# A nanobody against a CdiI immunity protein

The starting design is a 125-residue nanobody that meets a largely helical surface with all three of its CDR loops. Its target is a CdiI immunity protein domain-containing protein from Gammaproteobacteria, possibly a single domain of it.

Target sequence: MNKDLFNNLEQILGAYFHQDWEEEFSSEKSVIEYILENEPPQKIISAKEAIDELLNIDMSESEYKEKIFSMGSEYEYEVDGYTSKQWLKYLRDSFDI

Starting nanobody: QVQLQESGGGLVQPGGSLRLSCAASGFTRRIFITGWFRQAPGKEREFVAASNKILETTNYADSVKGRFTISTDNAKNTVYLQMNSLNSGDTAVYYCAADTGLLRDIEDPSSYDYWGQGTQVTVSS

In silico complex, binder last:
């Protein structure tokens, strides 16, 4: 896998969905809006491509969850009723700029 | 620039049917949640139906369940509300709503960032 491709996704997830993200942002949606407004488009496109690569891998839900966590995300999408794969699809579609 | 545009409202007799449409345009972000709300004179805006594209679910208010059906045409960026077996209690202005995030409470109008202008539905004999 291309390490530079996943480095951008990991940086975005770790920098914005860190353990204290709710102190900086009112909602997950506002985190995404901030990313889209403040990151270079090239980095957002790269992150979207990394998500596409992850979704093309036939992983279990627990494997998707572990991968997201390993990239630094502390957002608890499951509390809101979403699976890891569903949240990745949401991110990918949100980054389709 | 961002716009939700409802159409298909009108006057109908009890037991009749109407199909409402809501066309979305000008959005720079994908719409994941669409909903229909309605407001009768002197009442608060109330939930009617919603569709969650990520969860792949539809939800209905108890008062319309079995009579109304929400559907979407992703290619046209349009959501529909098929309303059957209409009665006088369904008389209201119907509003299309949308959100580009993950919603926790799809029945709460304050959870939606985008709203149409509304279309009048009047059920009278």
């Amino acid at each position: 896998m291309n390490k530079d491709l996943f480095n951008n996704l990991e940086q975005i997830l770790g920098a914005y969905f860190h353990q204290d993200w709710e102190e900086e942002f009112s909602s997950e949606k506002s985190v995404i809006e901030y990313i889209l407004e403040n990151e270079p488009p090239q980095k957002i496109i790269s992150a979207k491509e990394a998500i596409d690569e992850l979704l093309n891998i036939d992983m279990s839900e627990s494997e998707y969850k572990e991968k997201i966590f390993s990239m630094g995300s502390e957002y608890e999408y499951e509390v809101d009723g979403y699976t890891s794969k569903q949240w990745l699809k949401y991110l990918r579609d949100s980054f389709d700029i | 620039q961002v716009q939700l545009q409802e159409s298909g409202g009108g006057l109908v007799q009890p037991g009749g049917s109407l199909r409402l449409s809501c066309a979305a345009s000008g959005f720079t972000r994908r719409i994941f949640i669409t909903g229909w709300f309605r407001q009768a004179p002197g009442k608060e805006r109330e939930f009617v139906a919603a569709s969650n594209k990520i969860l792949e679910t539809t939800n209905y208010a108890d008062s319309v369940k079995g009579r109304f059906t929400i559907s979407t045409d992703n290619a046209k960026n349009t959501v529909y509300l098929q309303m059957n077996s209409l009665n006088s209690g369904d008389t209201a202005v119907y509003y299309c709503a949308a959100d580009t995030g993950l919603l926790r409470d799809i029945e709460d109008p304050s959870s939606y960032d985008y709203w149409g202008q509304g279309t009048q539905v009047t059920v009278s004999s």

Residues are numbered sequentially along each chain, without an antibody numbering scheme. CDR1 lies against the target's Tyr90 and acidic Glu33, Asp93 and Asp96. CDR2 covers the target's Tyr82 and Gln86 and also reaches Tyr90, while CDR3 touches both tyrosines and forms salt bridges with the target's Lys29 and Asp80.

All structures and binding outcomes here are computed, and none has been measured. Each round mutates the working design, the best nanobody so far, and is judged against it.

## The helical face and the loop around Tyr82

Round 1 makes F32Y and D99E. Phe32 rests on the target's Tyr90 and Asp93, and Asp99 pairs with its Lys29. The result is a predicted gain, and both mutations enter the working design. Tyr32 hydrogen-bonds to Asp93, Glu99 keeps the salt bridge, and the binder's Leu102 now reaches the target's Glu28 and Tyr75. This round alone cannot apportion the credit.

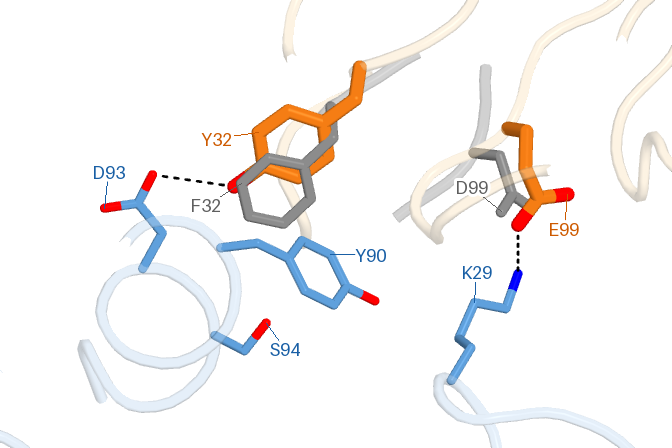
F32Y and D99E beside target Lys29, Tyr90, Asp93 and Ser94, with old side chains gray, new ones orange and target residues blue. Only one of the repeated predictions is pictured each time, with dashes for its possible hydrogen bonds; a bond that most other predictions lack is treated as absent in the text.

Round 2 combines R29L, N52D and I54S. Arg29 bonds with the target's Glu33 and Ser94, Asn52 hydrogen-bonds to its Tyr82, and Ile54 lies against its Tyr82, Gln86 and Tyr90. The variant falls far behind in the prediction, with no reliable placement on the target. Losing a positive charge, adding a negative one and shrinking a hydrophobic side chain could each hurt on this acidic, aromatic surface.

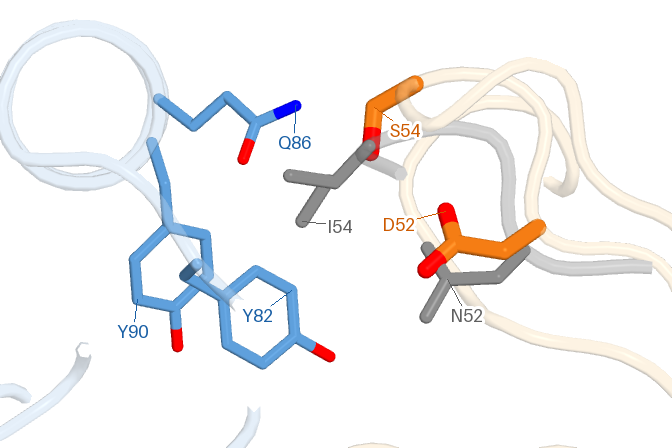
I54S and N52D overlaid on the earlier pose, near target Tyr82, Gln86 and Tyr90.

Round 3 pairs R29L with I54Y, replacing the same two contact residues, Arg29 and Ile54. The modelled interface deteriorates. Leu29 touches the target's Glu33 and Leu36 but cannot form a salt bridge. Tyr54 reaches the target's Lys89 and hydrogen-bonds to Asp93, which loses its bonds to the binder's Arg30 and Tyr32. The new contacts may simply displace useful ones.

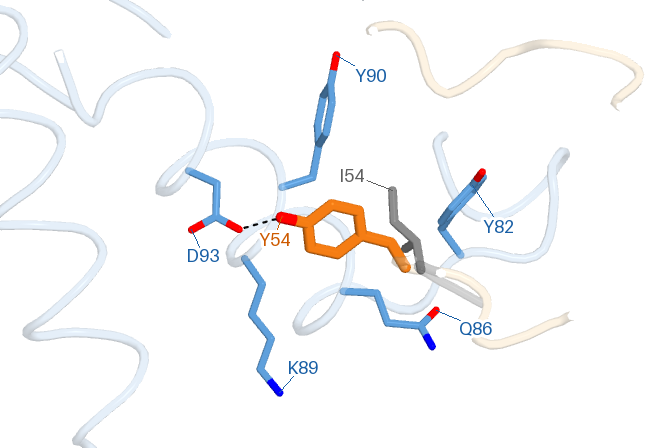
I54Y among target Tyr82, Gln86, Lys89, Tyr90 and Asp93.

Round 4 tries N52D and L102Y. Asn52 bonds to the target's Tyr82, while Leu102 nestles among its Glu28, Tyr75, Tyr82, Trp87 and Tyr90, with a backbone hydrogen bond to Glu28. A large predicted loss follows, and the model finds no dependable pose. Tyrosine may be too big for this aromatic pocket, though the added acid could also be responsible.

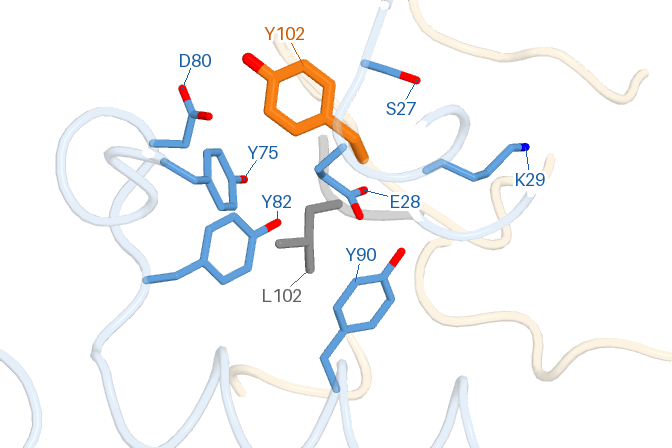
L102Y overlaid on the earlier pose, near target Glu28, Tyr75, Tyr82 and Tyr90.

Round 5 brings Y32N, G101L and L103V. Tyr32 contacts the target's Tyr90 and Asp93, Gly101 grazes its Glu28, Lys29 and Tyr90, and Leu103 makes a backbone hydrogen bond to its Tyr82. The modelled interface deteriorates sharply, leaving the docking uncertain. Removing a ring at 32 and adding bulk at 101 are both plausible causes.

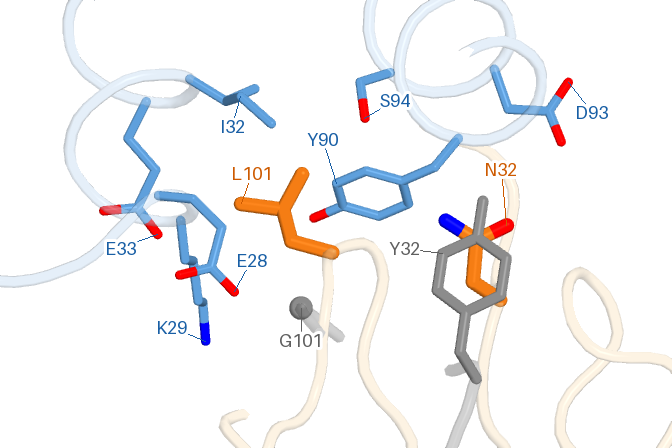
G101L and Y32N near target Glu28, Lys29, Tyr90 and Asp93.

Round 6 introduces L55K, L103I and P109L. Leu55 leans on the target's Tyr82, Leu103 bonds to it through the backbone, and Pro109 makes no lasting contact. This variant comes out ahead in the prediction and becomes the working design. Lys55 adds contact with the target's Gly81, Ile103 keeps the backbone bond, and Leu109 stays clear of the target. Lysine may suit the acidic surroundings, but its effect is not isolated.

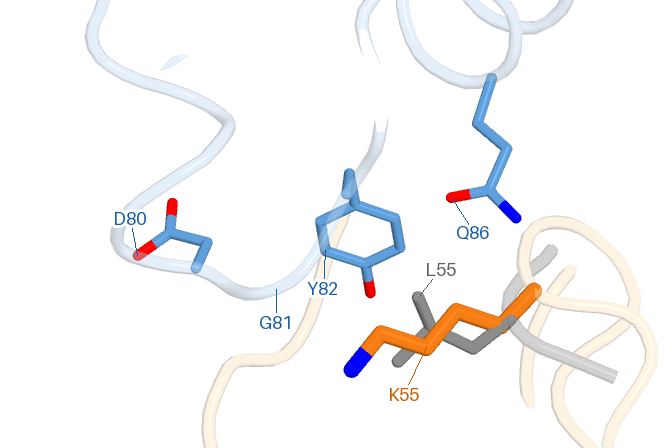
L55K beside target Asp80, Gly81, Tyr82 and Gln86.

## Around the target's Asp93 and Lys29

Round 7 makes Y32R alone, replacing the ring that rests on the target's Tyr90 and hydrogen-bonds to Asp93. The predicted loss is large, and no convincing complex emerges. Although a positive charge looks suitable beside Asp93, arginine's broad, charged tip may fit this spot poorly.

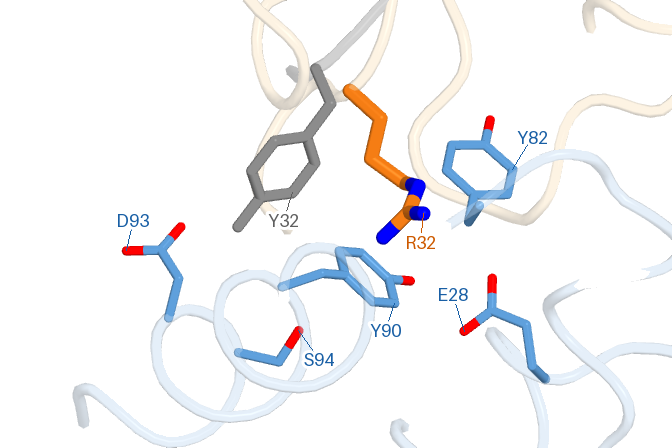
Y32R overlaid on the earlier pose, near target Tyr90, Asp93 and Ser94.

Round 8 tests Y114L, where Tyr114 only brushes the target's Lys29. The variant comes out behind in the prediction. Leu114 has no persistent target contact, and the binder's Arg30 gains a salt bridge to the target's Asp96. These contacts hardly explain the loss; the tyrosine may help support CDR3.

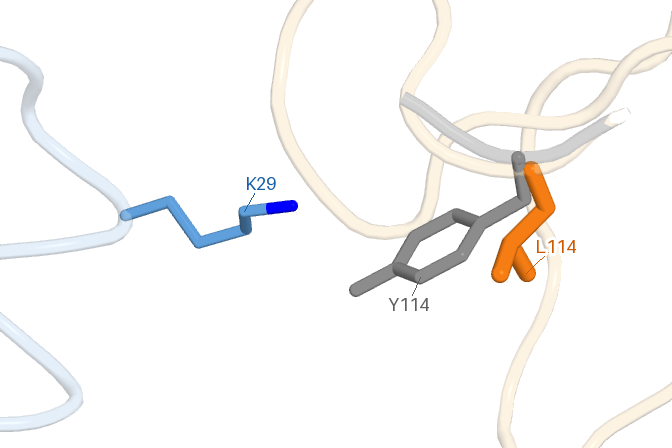
Y114L near target Lys29.

Round 9 makes Y32K, again replacing the ring against the target's Tyr90 and Asp93. The prediction is essentially level, so Tyr32 stays. Lys32 keeps both neighbours and hydrogen-bonds to the target's Ser94. The binder's Lys53 gains a salt bridge to Asp93, while its Arg29 and Arg30 each lose one. Lysine's slim chain may fit where arginine does not, so charge alone is a poor guide here.

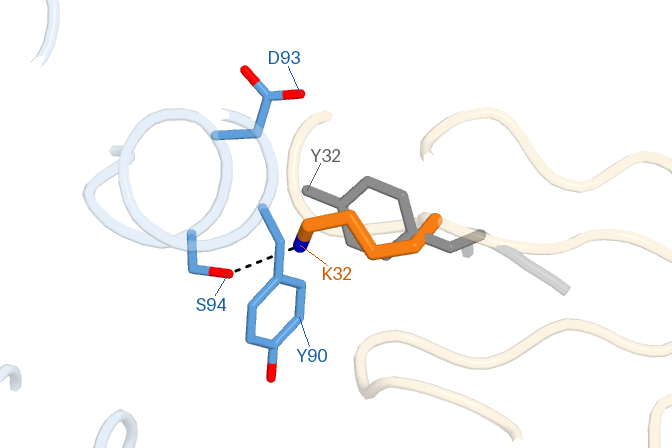
Y32K beside target Tyr90, Asp93 and Ser94.

## The aromatic pocket and its borders

Round 10 combines I54T, K55I and L102F. Ile54 spans the target's Tyr82, Gln86 and Tyr90, Lys55 touches its Gly81 and Tyr82, and Leu102 fills the pocket. The design drops far behind in the prediction and cannot be docked with confidence. Phenylalanine may crowd the pocket, but reduced hydrophobic contact at 54 and the lost charge at 55 could also matter.

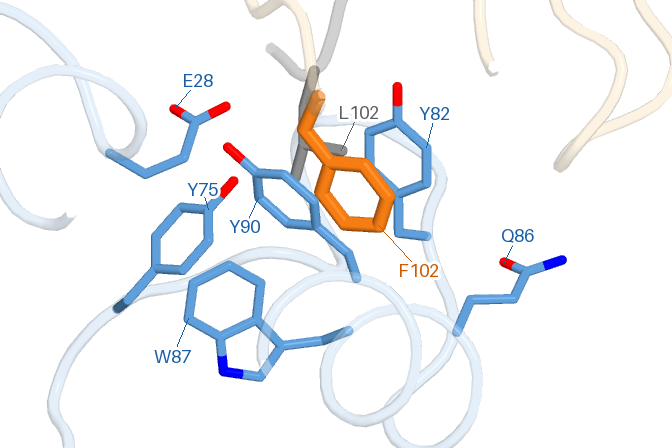
L102F among target Glu28, Tyr75, Tyr82, Trp87 and Tyr90.

Round 11 applies E99D, shortening the acid paired with the target's Lys29. The outcome is a predicted loss. Asp99 still forms the salt bridge, so glutamate's extra methylene probably allows a more comfortable geometry. This suggests that D99E contributed in round 1.

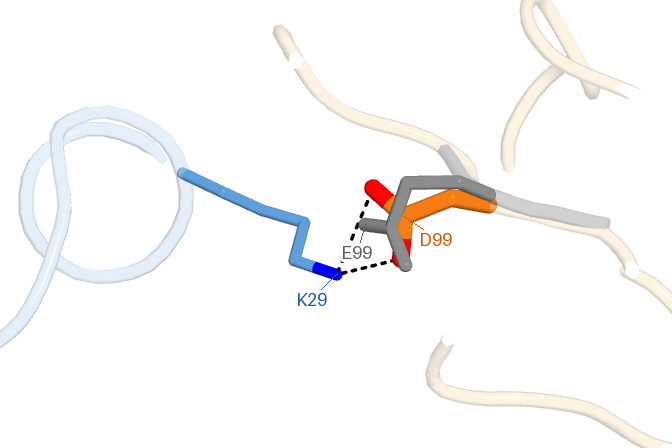
E99D facing target Lys29.

Round 12 makes R29P, I54P and L102W. Arg29 bonds to the target's Glu33 and Ser94, Ile54 covers its Tyr82, Gln86 and Tyr90, and Leu102 occupies the pocket. The modelled interface deteriorates severely, with no trustworthy pose. The prolines may distort their loops, and tryptophan may overfill the pocket.

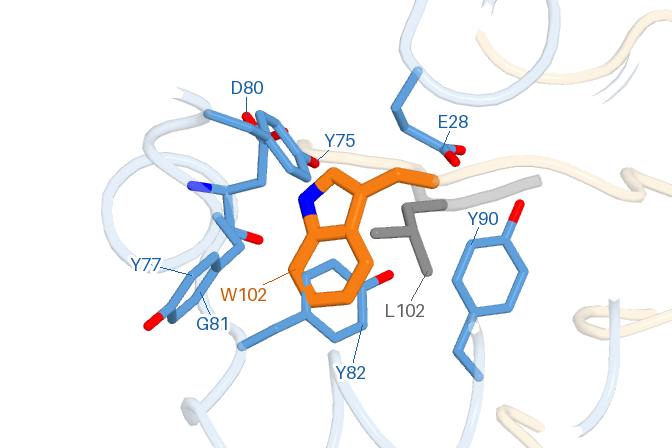
L102W overlaid on the earlier pose, near target Glu28, Tyr75, Tyr82 and Tyr90.

## The CDR loops around the target's Tyr90

Round 13 makes Y32F, removing the hydroxyl that bonds to the target's Asp93 from the ring lying on Tyr90. The modelled interface improves, and Phe32 is carried forward. It still touches both residues. The binder's Arg30 gains a salt bridge to the target's Asp96, and Lys55 bonds to the backbone of its Gly81, although contacts made by the binder's Ile54 and Leu102 lapse in places. The hydroxyl is apparently dispensable, which further points to D99E as the source of round 1's predicted gain.

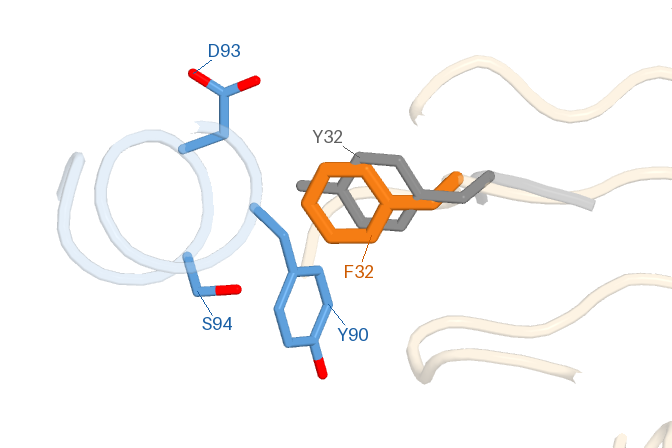
Y32F beside target Tyr90, Asp93 and Ser94.

Round 14 tests G101R, where glycine lightly touches the target's Glu28, Lys29 and Tyr90. The prediction shows a large loss. Arg101 presses against the like-charged Lys29, and the binder's Leu102 no longer rests against Glu28. Despite new polar contacts elsewhere, the added bulk and charge probably disturb how CDR3 sits.

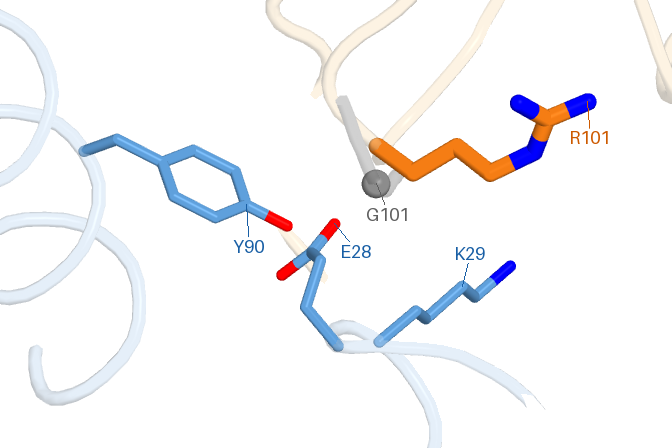
G101R near target Glu28, Lys29 and Tyr90.

Round 15 pairs I54L with I103L. Ile54 touches the target's Tyr82, Gln86 and Tyr90, and Ile103 makes a backbone bond to Tyr82. The variant comes out far behind in the prediction. Leu54 gains a backbone bond to Gln86 but loses Tyr90, and the binder's Lys55 loses its bond to the target's Gly81. Leu103 keeps its bond. Side-chain branching seems to matter, perhaps mainly at 54, though the two mutations are not separated.

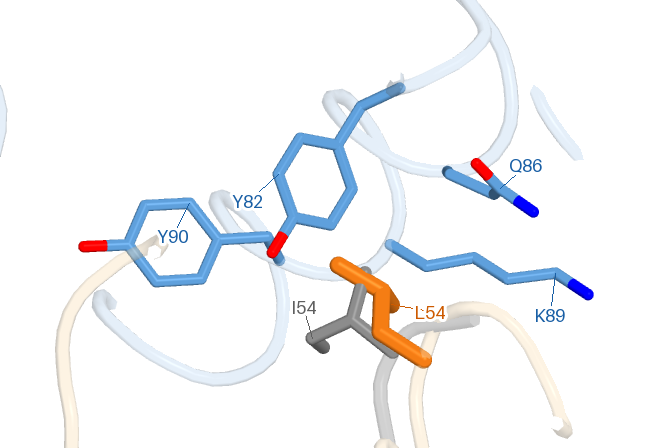
I54L among target Tyr82, Gln86, Lys89 and Tyr90.

Round 16 combines F32Y, T100V and G101L. Phe32 lies on the target's Tyr90 and Asp93, while Thr100 and Gly101 both skim its Lys29 and Tyr90. A large predicted loss results, without a credible binding pose. Earlier working designs tolerated Tyr32, so suspicion falls on CDR3, especially the added bulk at 101.

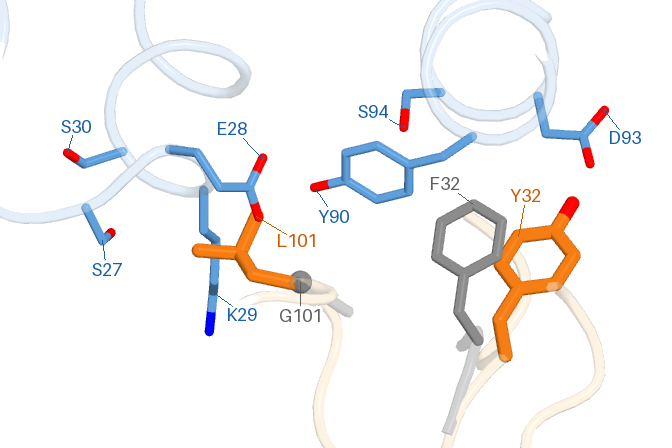
F32Y and G101L overlaid on the earlier pose, near target Glu28, Lys29, Tyr90 and Asp93.

## What this target wants

The best design overall is the one from round 13, which differs from the start by L55K, D99E, L103I and P109L. It comes out far ahead of the start in the prediction, although confidence in its modelled interface is only moderate.

Final nanobody: QVQLQESGGGLVQPGGSLRLSCAASGFTRRIFITGWFRQAPGKEREFVAASNKIKETTNYADSVKGRFTISTDNAKNTVYLQMNSLNSGDTAVYYCAAETGLIRDIEDLSSYDYWGQGTQVTVSS

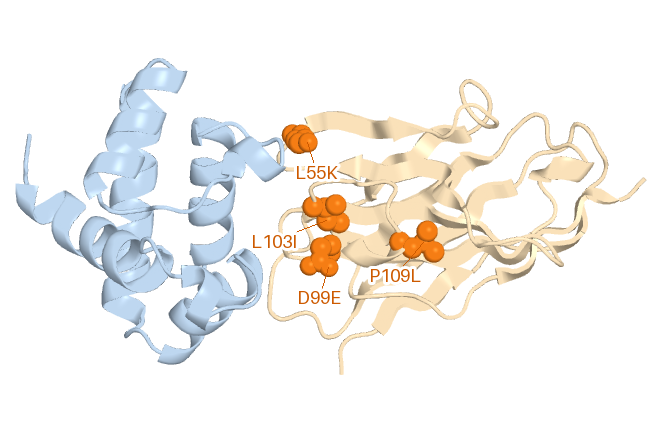
The final complex, with the target pale blue, the binder pale orange and side chains that differ from the start as orange spheres.

The predictions favor a closely fitted hydrophobic centre over the target's Tyr82 and Tyr90, supplied by the binder's Phe32, Ile54 and Leu102. The evidence is direct for phenylalanine at 32, while 54 and 102 are only changed alongside other positions. The binder's Asn52 and the backbone of Ile103 add hydrogen bonds to Tyr82.

Around this centre, the predictions favor complementary polar groups. Glutamate at 99, in preference to aspartate, joins the binder's Asp113 at the target's Lys29. The binder's Arg30 meets the target's Asp93 and Asp96, Arg104 meets Asp80, Arg29 bonds to Ser94, and Lys55 reaches the Gly81 backbone.

The predictions also favor keeping glycine at 101 and tyrosine at 114, and avoiding arginine at 32. Aromatic rings at 102, aspartate at 52 and replacements for Arg29 or Ile54 appear only in combinations with a predicted loss, so they too are best treated with caution.